A glutamate, the first of three in a row, sits just past a short strand in the target, an HTH domain-containing protein from Fulvivirga. The binder is an antibody Fv modelled against this acidic loop and the strands beside it.

Target: MTNDEKRNLYLRLDRMIRMKYKGGASALANRLGVSRSTFFRCIEEMKSMGAPIYYNELSQRYCYEEEGSFAFGFIRDITLERRD

Starting design: VH: QVQLTESGPGLVAPSQSLSITCTVSGFSLTNFDVHWVRQPPGKGLEWLVVITEDGDPYYNSALKSRLSISKDNSKSQVFLKMNSLQTDDTAMYYCARPNSFDYWGQGTTLTVSS VL: DIELTQSPATLSVTPGDSVSLSCRASQSVSSSLHWYQQKSHESPRLLIKYAKTLQSGIPSRFSGSGSGTDFTLSINSVETEDFGMYFCQQSSKTPYTFGGGTKLEIK

Backbone model:
Amino acid sequence: MTNDEKRNLYLRLDRMIRMKYKGGASALANRLGVSRSTFFRCIEEMKSMGAPIYYNELSQRYCYEEEGSFAFGFIRDITLERRD
Amino acid sequence: QVQLTESGPGLVAPSQSLSITCTVSGFSLTNFDVHWVRQPPGKGLEWLVVITEDGDPYYNSALKSRLSISKDNSKSQVFLKMNSLQTDDTAMYYCARPNSFDYWGQGTTLTVSS
Amino acid sequence: DIELTQSPATLSVTPGDSVSLSCRASQSVSSSLHWYQQKSHESPRLLIKYAKTLQSGIPSRFSGSGSGTDFTLSINSVETEDFGMYFCQQSSKTPYTFGGGTKLEIK
Repeated sequence: MTNDEKRNLYLRLDRMIRMKYKGGASALANRLGVSRSTFFRCIEEMKSMGAPIYYNELSQRYCYEEEGSFAFGFIRDITLERRD
Repeated sequence: QVQLTESGPGLVAPSQSLSITCTVSGFSLTNFDVHWVRQPPGKGLEWLVVITEDGDPYYNSALKSRLSISKDNSKSQVFLKMNSLQTDDTAMYYCARPNSFDYWGQGTTLTVSS
Repeated sequence: DIELTQSPATLSVTPGDSVSLSCRASQSVSSSLHWYQQKSHESPRLLIKYAKTLQSGIPSRFSGSGSGTDFTLSINSVETEDFGMYFCQQSSKTPYTFGGGTKLEIK
């Protein structure tokens, strides 16, 4: 998988988390078009980059422990000023 | 700034009910679960209940018959009720934000005494 | 319920000593184990989340290790501000549970 393909995969998973998609690893891996092993690798890589991902068994979805998003590229100053 | 603040009656007689409120700011109750945890004086921490972002409650099974939780997302408030209070319910009551509890309220003391 | 057993109950040390606190779970909690410090009359303070991740603002002399059932909180070169109670907590399965605590006190 190229670096661009990995970045796109991270951003897609981030969006699914922020949009509150229901389901565990199999459901999300299917939506992403990847294997379960690739999905878990993606989760661990995002965690190593600081994404506070956990699986909420009560809500049956992946969640962030803090408000935020995963992003690459240019971040406009106005976006950073809306952190509250 | 993430903040949680508990408010409650302070002193309650045995057999009565506790009603306490957690008021939150700096985050939306639609995006985070909120938990209640208590600590008797000089003792350890006991988890009581969670209300999820979707509004579903999950209770500590040992206390489930006496606990009730609800919330009002628009007022940023979580409500805990506990019935049939006894002296061993005397404790500090905290609300906290999961999953690793990185934000706690300052707590509100409940004393159950005649 | 998942029981968390902390040992020792009390550690008496001199500032500058290095210590390890143990937390053992009655069944696997994977990495869903967190460590807190609590000083008298204060709310708990998160130190380590998910077994090994240092919480923002916590001194690097704190570290965590373990997975499954056996977990350790380590403090390298204890400072006077570190004395107090330490609790582990699991978030793997409801009801969430806390260990009984380890008191870190000056010798």

Every structure and every effect on binding here comes from a computer prediction, and none has been measured. Binder residues carry H: (heavy chain) or L: (light chain), and unprefixed residues belong to the target. Numbering is sequential along each chain and follows no antibody scheme. Each variant is built on, and compared with, the baseline, meaning the best design so far.

## Variant 1

What's the predicted binding outcome of H:p.Glu53Arg/L:p.Tyr50His? A large reduction, so the baseline stays.

In the baseline, H:Glu53 in CDR-H2 forms a salt bridge with Arg61, while L:Tyr50 in CDR-L2 rests against Glu65 and hydrogen-bonds to it. The variant cannot be placed reliably, so its contacts are unknown. An arginine facing Arg61 may be repelled, but this pair cannot show which replacement is responsible.

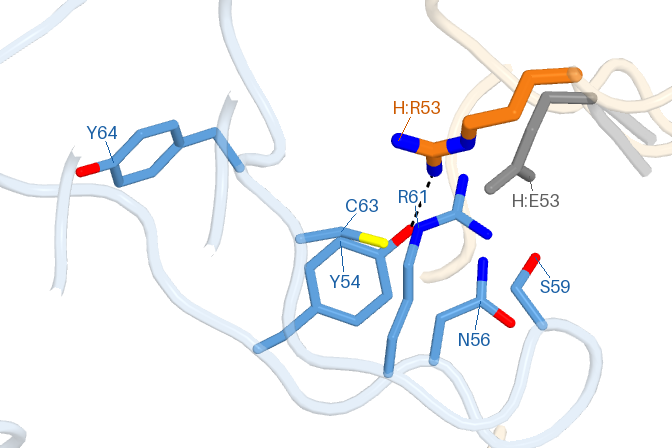
H:p.Glu53Arg near Asn56, Ser59 and Arg61, with the old side chain gray, the new one orange and target residues blue. In every panel, a dashed line is a polar contact in that particular model; the text goes by what most predictions agree on, which may be fewer bonds.

## Variant 2

Is H:p.Asp33Leu predicted to be affinity-enhancing, affinity-reducing or neutral? Affinity-reducing, and it is dropped.

H:Asp33 in CDR-H1 hydrogen-bonds to Asn56. Leucine is similar in shape but has no polar group to continue that bond. This may explain the loss, although the variant gives no dependable structure to inspect.

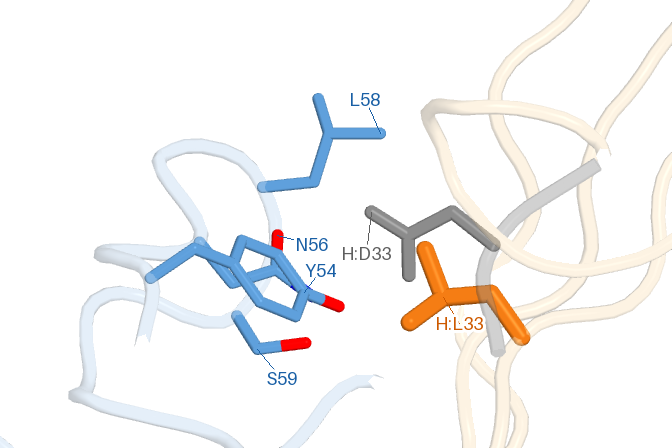
H:p.Asp33Leu with Tyr54, Asn56, Leu58 and Ser59.

## Variant 3

What's the likely effect of H:p.Glu53Arg alone? A large predicted loss in binding, leaving the baseline unchanged.

Again no trustworthy pose emerges. The arginine is therefore enough to cause such a loss, plausibly because it sets a positive charge against Arg61. The separate effect of L:p.Tyr50His remains unknown.

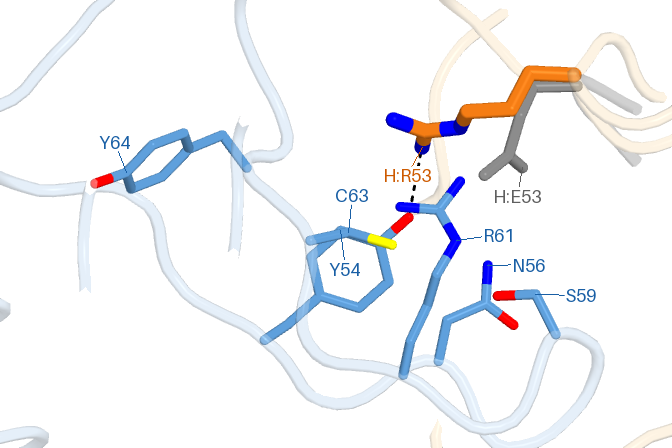
H:p.Glu53Arg with Tyr54, Ser59, Arg61 and Cys63.

## Variant 4

Would H:p.Pro98Val/H:p.Asn99His be preferred over the baseline for engaging the target? Yes, it is predicted to bind better and becomes the baseline.

Both positions lie in CDR-H3. H:Val98 only grazes Glu65, as the proline did. H:His99 keeps the asparagine's packing against Tyr54 but gives up its packing and backbone hydrogen bond with Glu65. Elsewhere, H:Asn31 loses its hydrogen bond to Lys20, and H:Asp102 no longer sits close to the like-charged Glu66. Relief of that repulsion, or a ring that suits Tyr54, could account for the gain, but neither replacement can be credited alone.

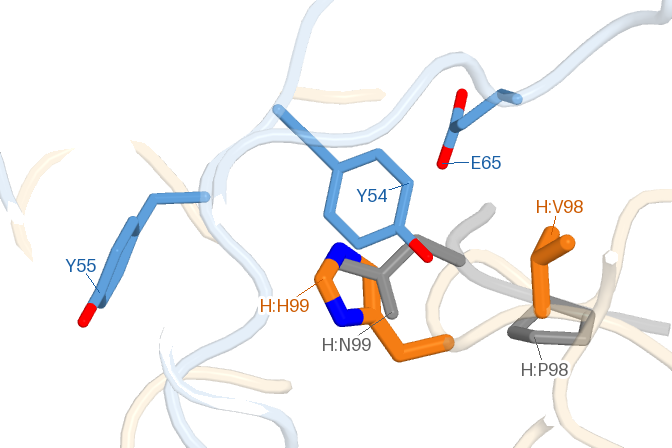
H:p.Pro98Val/H:p.Asn99His with Tyr54, Tyr55 and Glu65.

## Variant 5

Does predicted binding rise after H:p.Asp33Tyr? No, it falls sharply, and the aspartate stays.

The variant has no reliable pose. Tyrosine can hydrogen-bond, but its hydroxyl lies far beyond the point where aspartate meets Asn56. Together with the leucine result, this suggests that the position needs a short polar side chain.

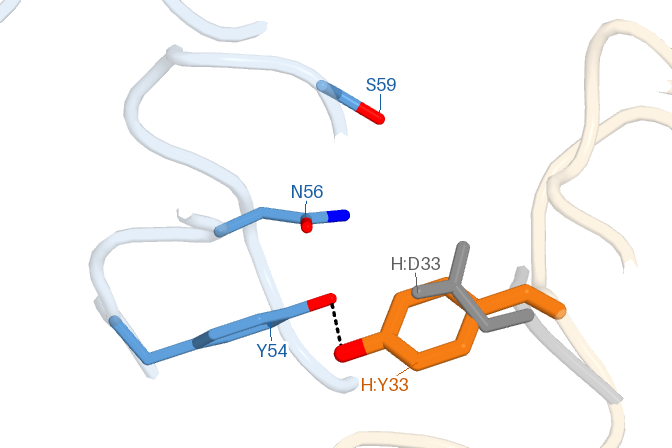
H:p.Asp33Tyr with Tyr54, Asn56 and Ser59.

## Variant 6

What's the computed binding outcome of H:p.Val98His/H:p.Ser100Gln? A large reduction, so neither is kept.

In the baseline, H:Val98 brushes Glu65 and H:Ser100 hydrogen-bonds to it. Both new side chains are larger and may crowd CDR-H3 against that glutamate. With no convincing pose and two simultaneous replacements, the cause stays uncertain.

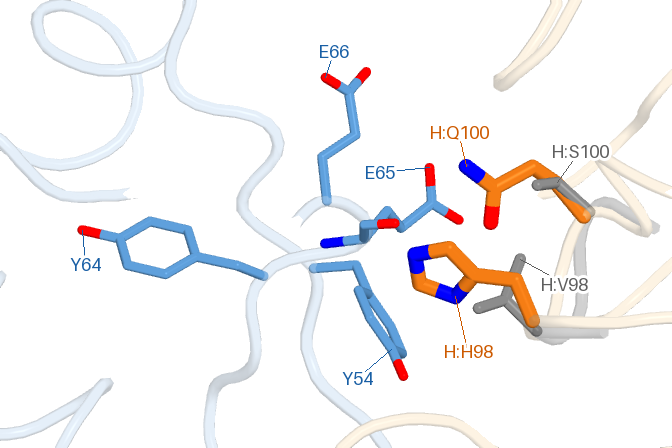
H:p.Val98His/H:p.Ser100Gln laid onto the baseline's pose, with Tyr54, Glu65 and Glu66.

## Variant 7

Is H:p.Asp102Asn expected to enhance affinity, reduce it or leave it alone? It is strongly affinity-enhancing in the prediction and becomes the baseline.

H:Asp102 in CDR-H3 makes only glancing contact with Glu65, whereas H:Asn102 hydrogen-bonds to that residue's backbone. Around it, H:Arg97 gains a salt bridge with Glu66, H:Tyr103 gains a hydrogen bond to Glu66, and H:Asn31 recovers its bond to Lys20. A hydrogen bond from H:Glu53 to Ser59 is lost. Asparagine keeps aspartate's size while trading the negative charge for a hydrogen-bond donor, which probably lets the acidic loop settle against the binder.

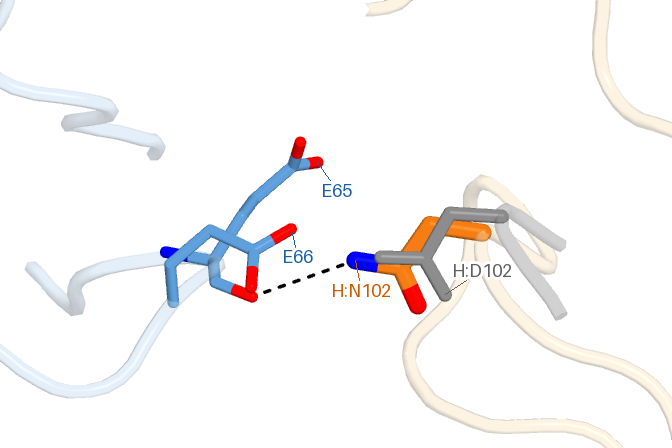
H:p.Asp102Asn with Glu65 and Glu66.

## Variant 8

What's the likely effect of H:p.Thr30Ser? No real change in predicted binding, so threonine stays.

This CDR-H1 position hydrogen-bonds to Lys20 through its backbone both before and after the replacement. Threonine's extra methyl group appears to contribute little.

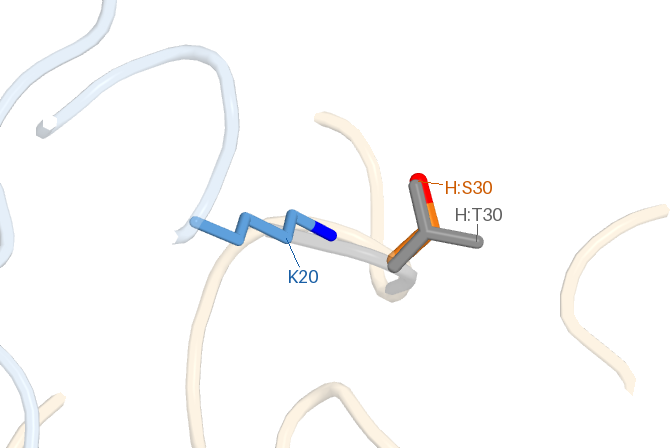
H:p.Thr30Ser with Lys20.

## Variant 9

Would H:p.Gly26Ile/H:p.Phe32Val be preferred over the baseline? No, the baseline is predicted to bind far better and is retained.

In CDR-H1, H:Phe32 lies across Glu65, Glu66 and Glu67, while the smaller valine scarcely reaches Glu65. H:Gly26 skims Glu67, and the isoleucine instead packs against Ile78. H:Asn31 picks up Glu67 and H:Val98 meets Tyr54, but the H:Arg97 salt bridge to Glu66 disappears, along with the H:Asn102 bond and L:Tyr50 packing at Glu65. Losing the ring plausibly loosens the hold on the whole acidic loop, though the isoleucine may contribute.

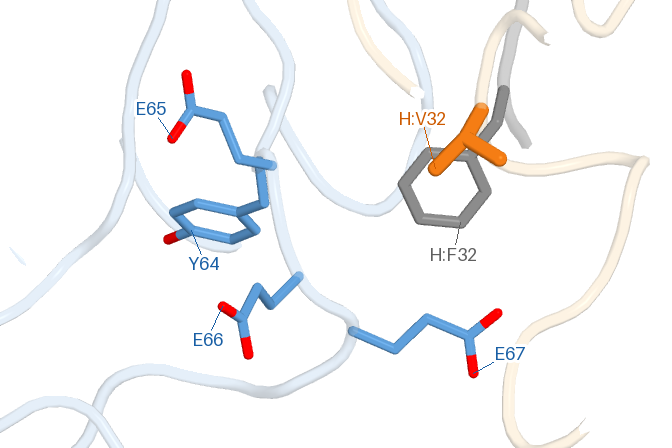
H:p.Phe32Val with Tyr64, Glu65, Glu66 and Glu67.

## Variant 10

Does computed binding rise after L:p.Lys49Tyr? No, it falls steeply, and lysine is kept.

L:Lys49 is a framework residue, yet it forms a salt bridge with Glu65 in the baseline. Tyrosine merely packs there. Its neighbour L:Tyr50 loses both its hydrogen bond and its packing with Glu65, and H:Ser28 loses a backbone bond to Glu67, while H:His99 gains contact with Leu58. Glu65 seems to need a positive partner, for which an aromatic surface is a poor substitute.

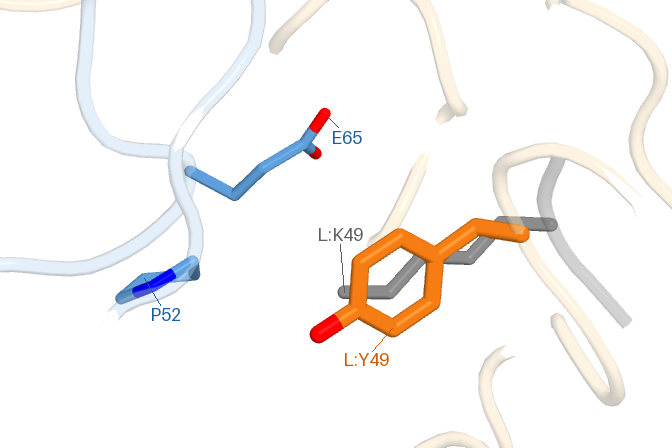
L:p.Lys49Tyr with Pro52 and Glu65.

## Variant 11

What's the predicted binding outcome of H:p.Glu53Met? An improvement, and it becomes the baseline.

H:Glu53 packs against Arg61 and forms a salt bridge with it. Methionine gives up both and packs against Cys63, where a flexible, nonpolar side chain is a reasonable match. The salt bridge is evidently dispensable, perhaps because neighbouring H:Asp54 pairs with Arg61 in this design. The earlier loss with arginine thus looks more like a cost of positive charge or bulk than of removing the acid.

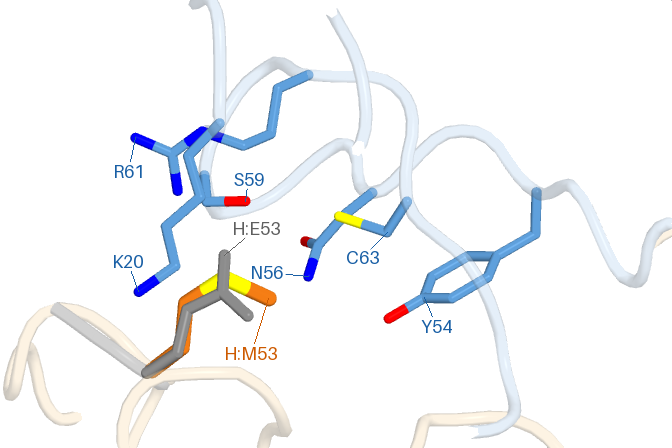
H:p.Glu53Met with Tyr54, Arg61 and Cys63.

## Variant 12

Is H:p.Met53Phe modelled as affinity-enhancing, affinity-reducing or neutral? Affinity-reducing, so methionine stays.

The ring leaves Cys63 and lies against Lys20, Ser59 and Arg61. H:Asn31 gains a backbone bond to Lys20 and H:Asn102 a bond to Glu66. However, H:Thr30 loses its backbone bond to Lys20, and both H:Phe27 and H:Ser28 let go of Glu67. The rigid ring may displace CDR-H1, so hydrophobicity alone does not seem sufficient here.

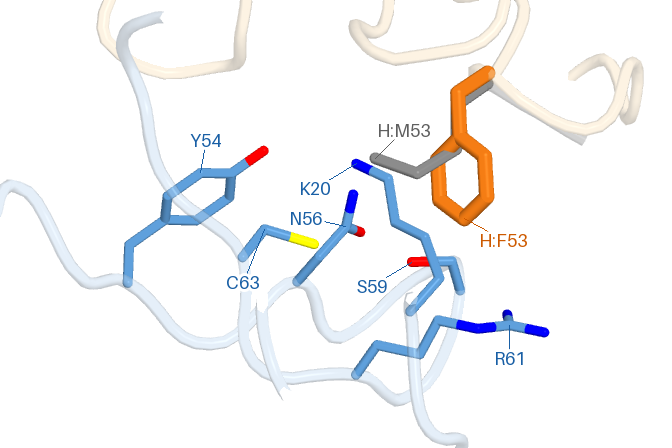
H:p.Met53Phe with Lys20, Ser59, Arg61 and Cys63.

## Variant 13

What's the likely effect of H:p.Gly26Asn/H:p.Phe27Lys? A predicted loss in binding, and the pair is discarded.

H:Asn26 remains as marginal to Glu67 as the glycine was. H:Phe27 packs against Glu67, but the lysine finds no lasting partner on the target despite its opposite charge. The H:Ser28 backbone bond to Glu67 goes, as does L:Tyr50 packing on Glu65. H:His99 shifts from Tyr54 to Leu58, and H:Asn102 gains a bond to Glu66. The phenylalanine may help shape CDR-H1, although its replacement is not tested alone.

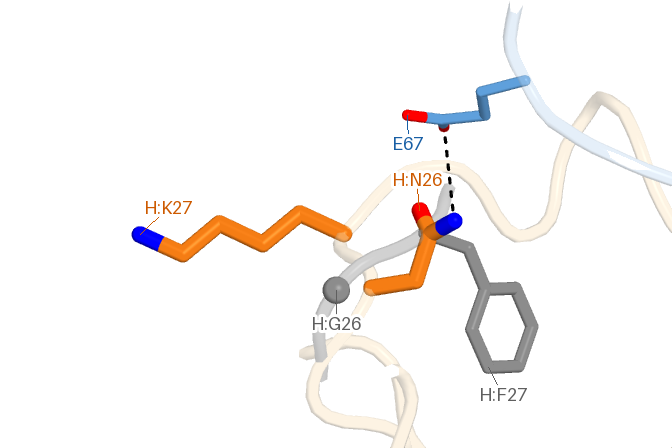
H:p.Gly26Asn/H:p.Phe27Lys near Glu67, with the old binder laid onto the new pose.

## Variant 14

Would H:p.Gly26Glu be preferred over the baseline? No, neither is predicted to bind appreciably better, and glycine stays.

Glutamate, like glycine, hardly contacts Glu67, so even a like charge seems tolerated at this edge. That points toward the phenylalanine replacements as the causes of loss in variants 9 and 13, without proving it.

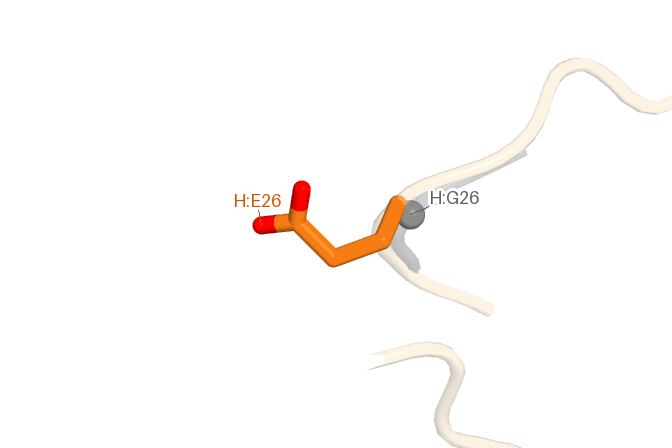
H:p.Gly26Glu, with no target residue close enough to be drawn.

## Variant 15

Does predicted binding rise after H:p.Tyr58Phe? No, it stays about flat, and tyrosine is retained.

Either ring at this CDR-H2 position packs against the target's Leu58, so the hydroxyl appears unnecessary. H:Met53 also gains contact with Arg61, to no evident benefit.

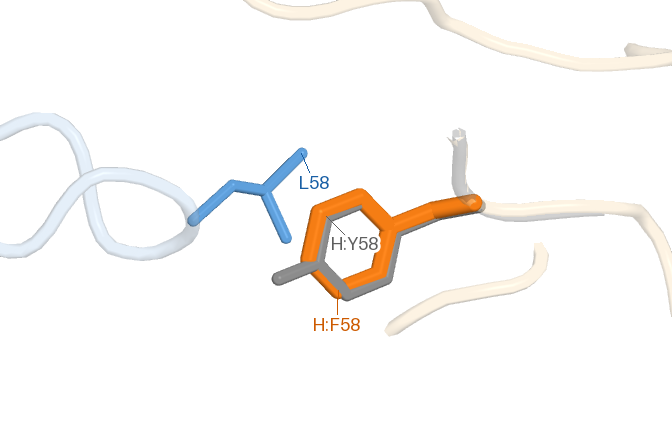
H:p.Tyr58Phe with the target's Leu58.

## What the predictions favor

The best design is variant 11, which carries H:p.Glu53Met/H:p.Pro98Val/H:p.Asn99His/H:p.Asp102Asn. It has a confidently modelled interface and is predicted to bind far better than the starting design.

Final design: VH: QVQLTESGPGLVAPSQSLSITCTVSGFSLTNFDVHWVRQPPGKGLEWLVVITMDGDPYYNSALKSRLSISKDNSKSQVFLKMNSLQTDDTAMYYCARVHSFNYWGQGTTLTVSS VL: DIELTQSPATLSVTPGDSVSLSCRASQSVSSSLHWYQQKSHESPRLLIKYAKTLQSGIPSRFSGSGSGTDFTLSINSVETEDFGMYFCQQSSKTPYTFGGGTKLEIK

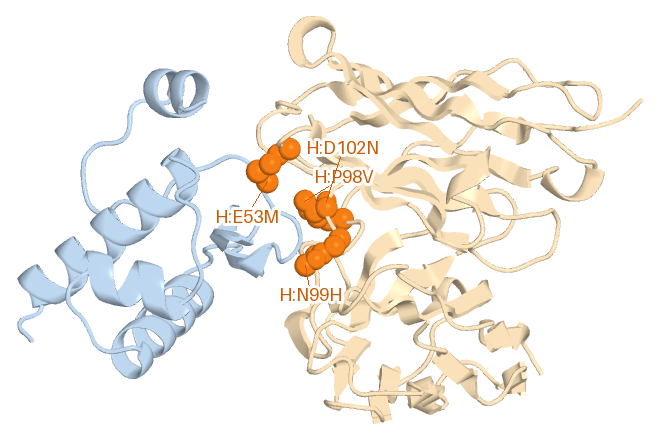
The final complex, with the target pale blue, the binder pale orange and side chains that differ from the start as orange spheres.

The predictions favor surrounding the acidic loop with positive charges, hydrogen-bond donors and aromatic rings. Glu65 is the hub, meeting L:Lys49, L:Tyr50, H:Ser100 and, through its backbone, H:Arg97 and H:Asn102. Glu66 pairs with H:Arg97 and H:Tyr103. H:Phe32 spans the loop and H:Phe27 covers Glu67.

Along the strands, they favor a short polar H:Asp33 facing Asn56 and a flexible, nonpolar H:Met53 against Cys63. H:His99 rests on Tyr54, though its benefit is seen only together with H:Val98. H:Thr30 can be serine, H:Tyr58 can be phenylalanine and H:Gly26 can be glutamate with little predicted change.

They argue against an acid at H:102, arginine or phenylalanine at H:53, leucine or tyrosine at H:33, and trading the charge of L:Lys49 for a ring. Less certainly, since the evidence comes from paired replacements, they discourage removing either CDR-H1 phenylalanine or enlarging H:Val98 and H:Ser100 together.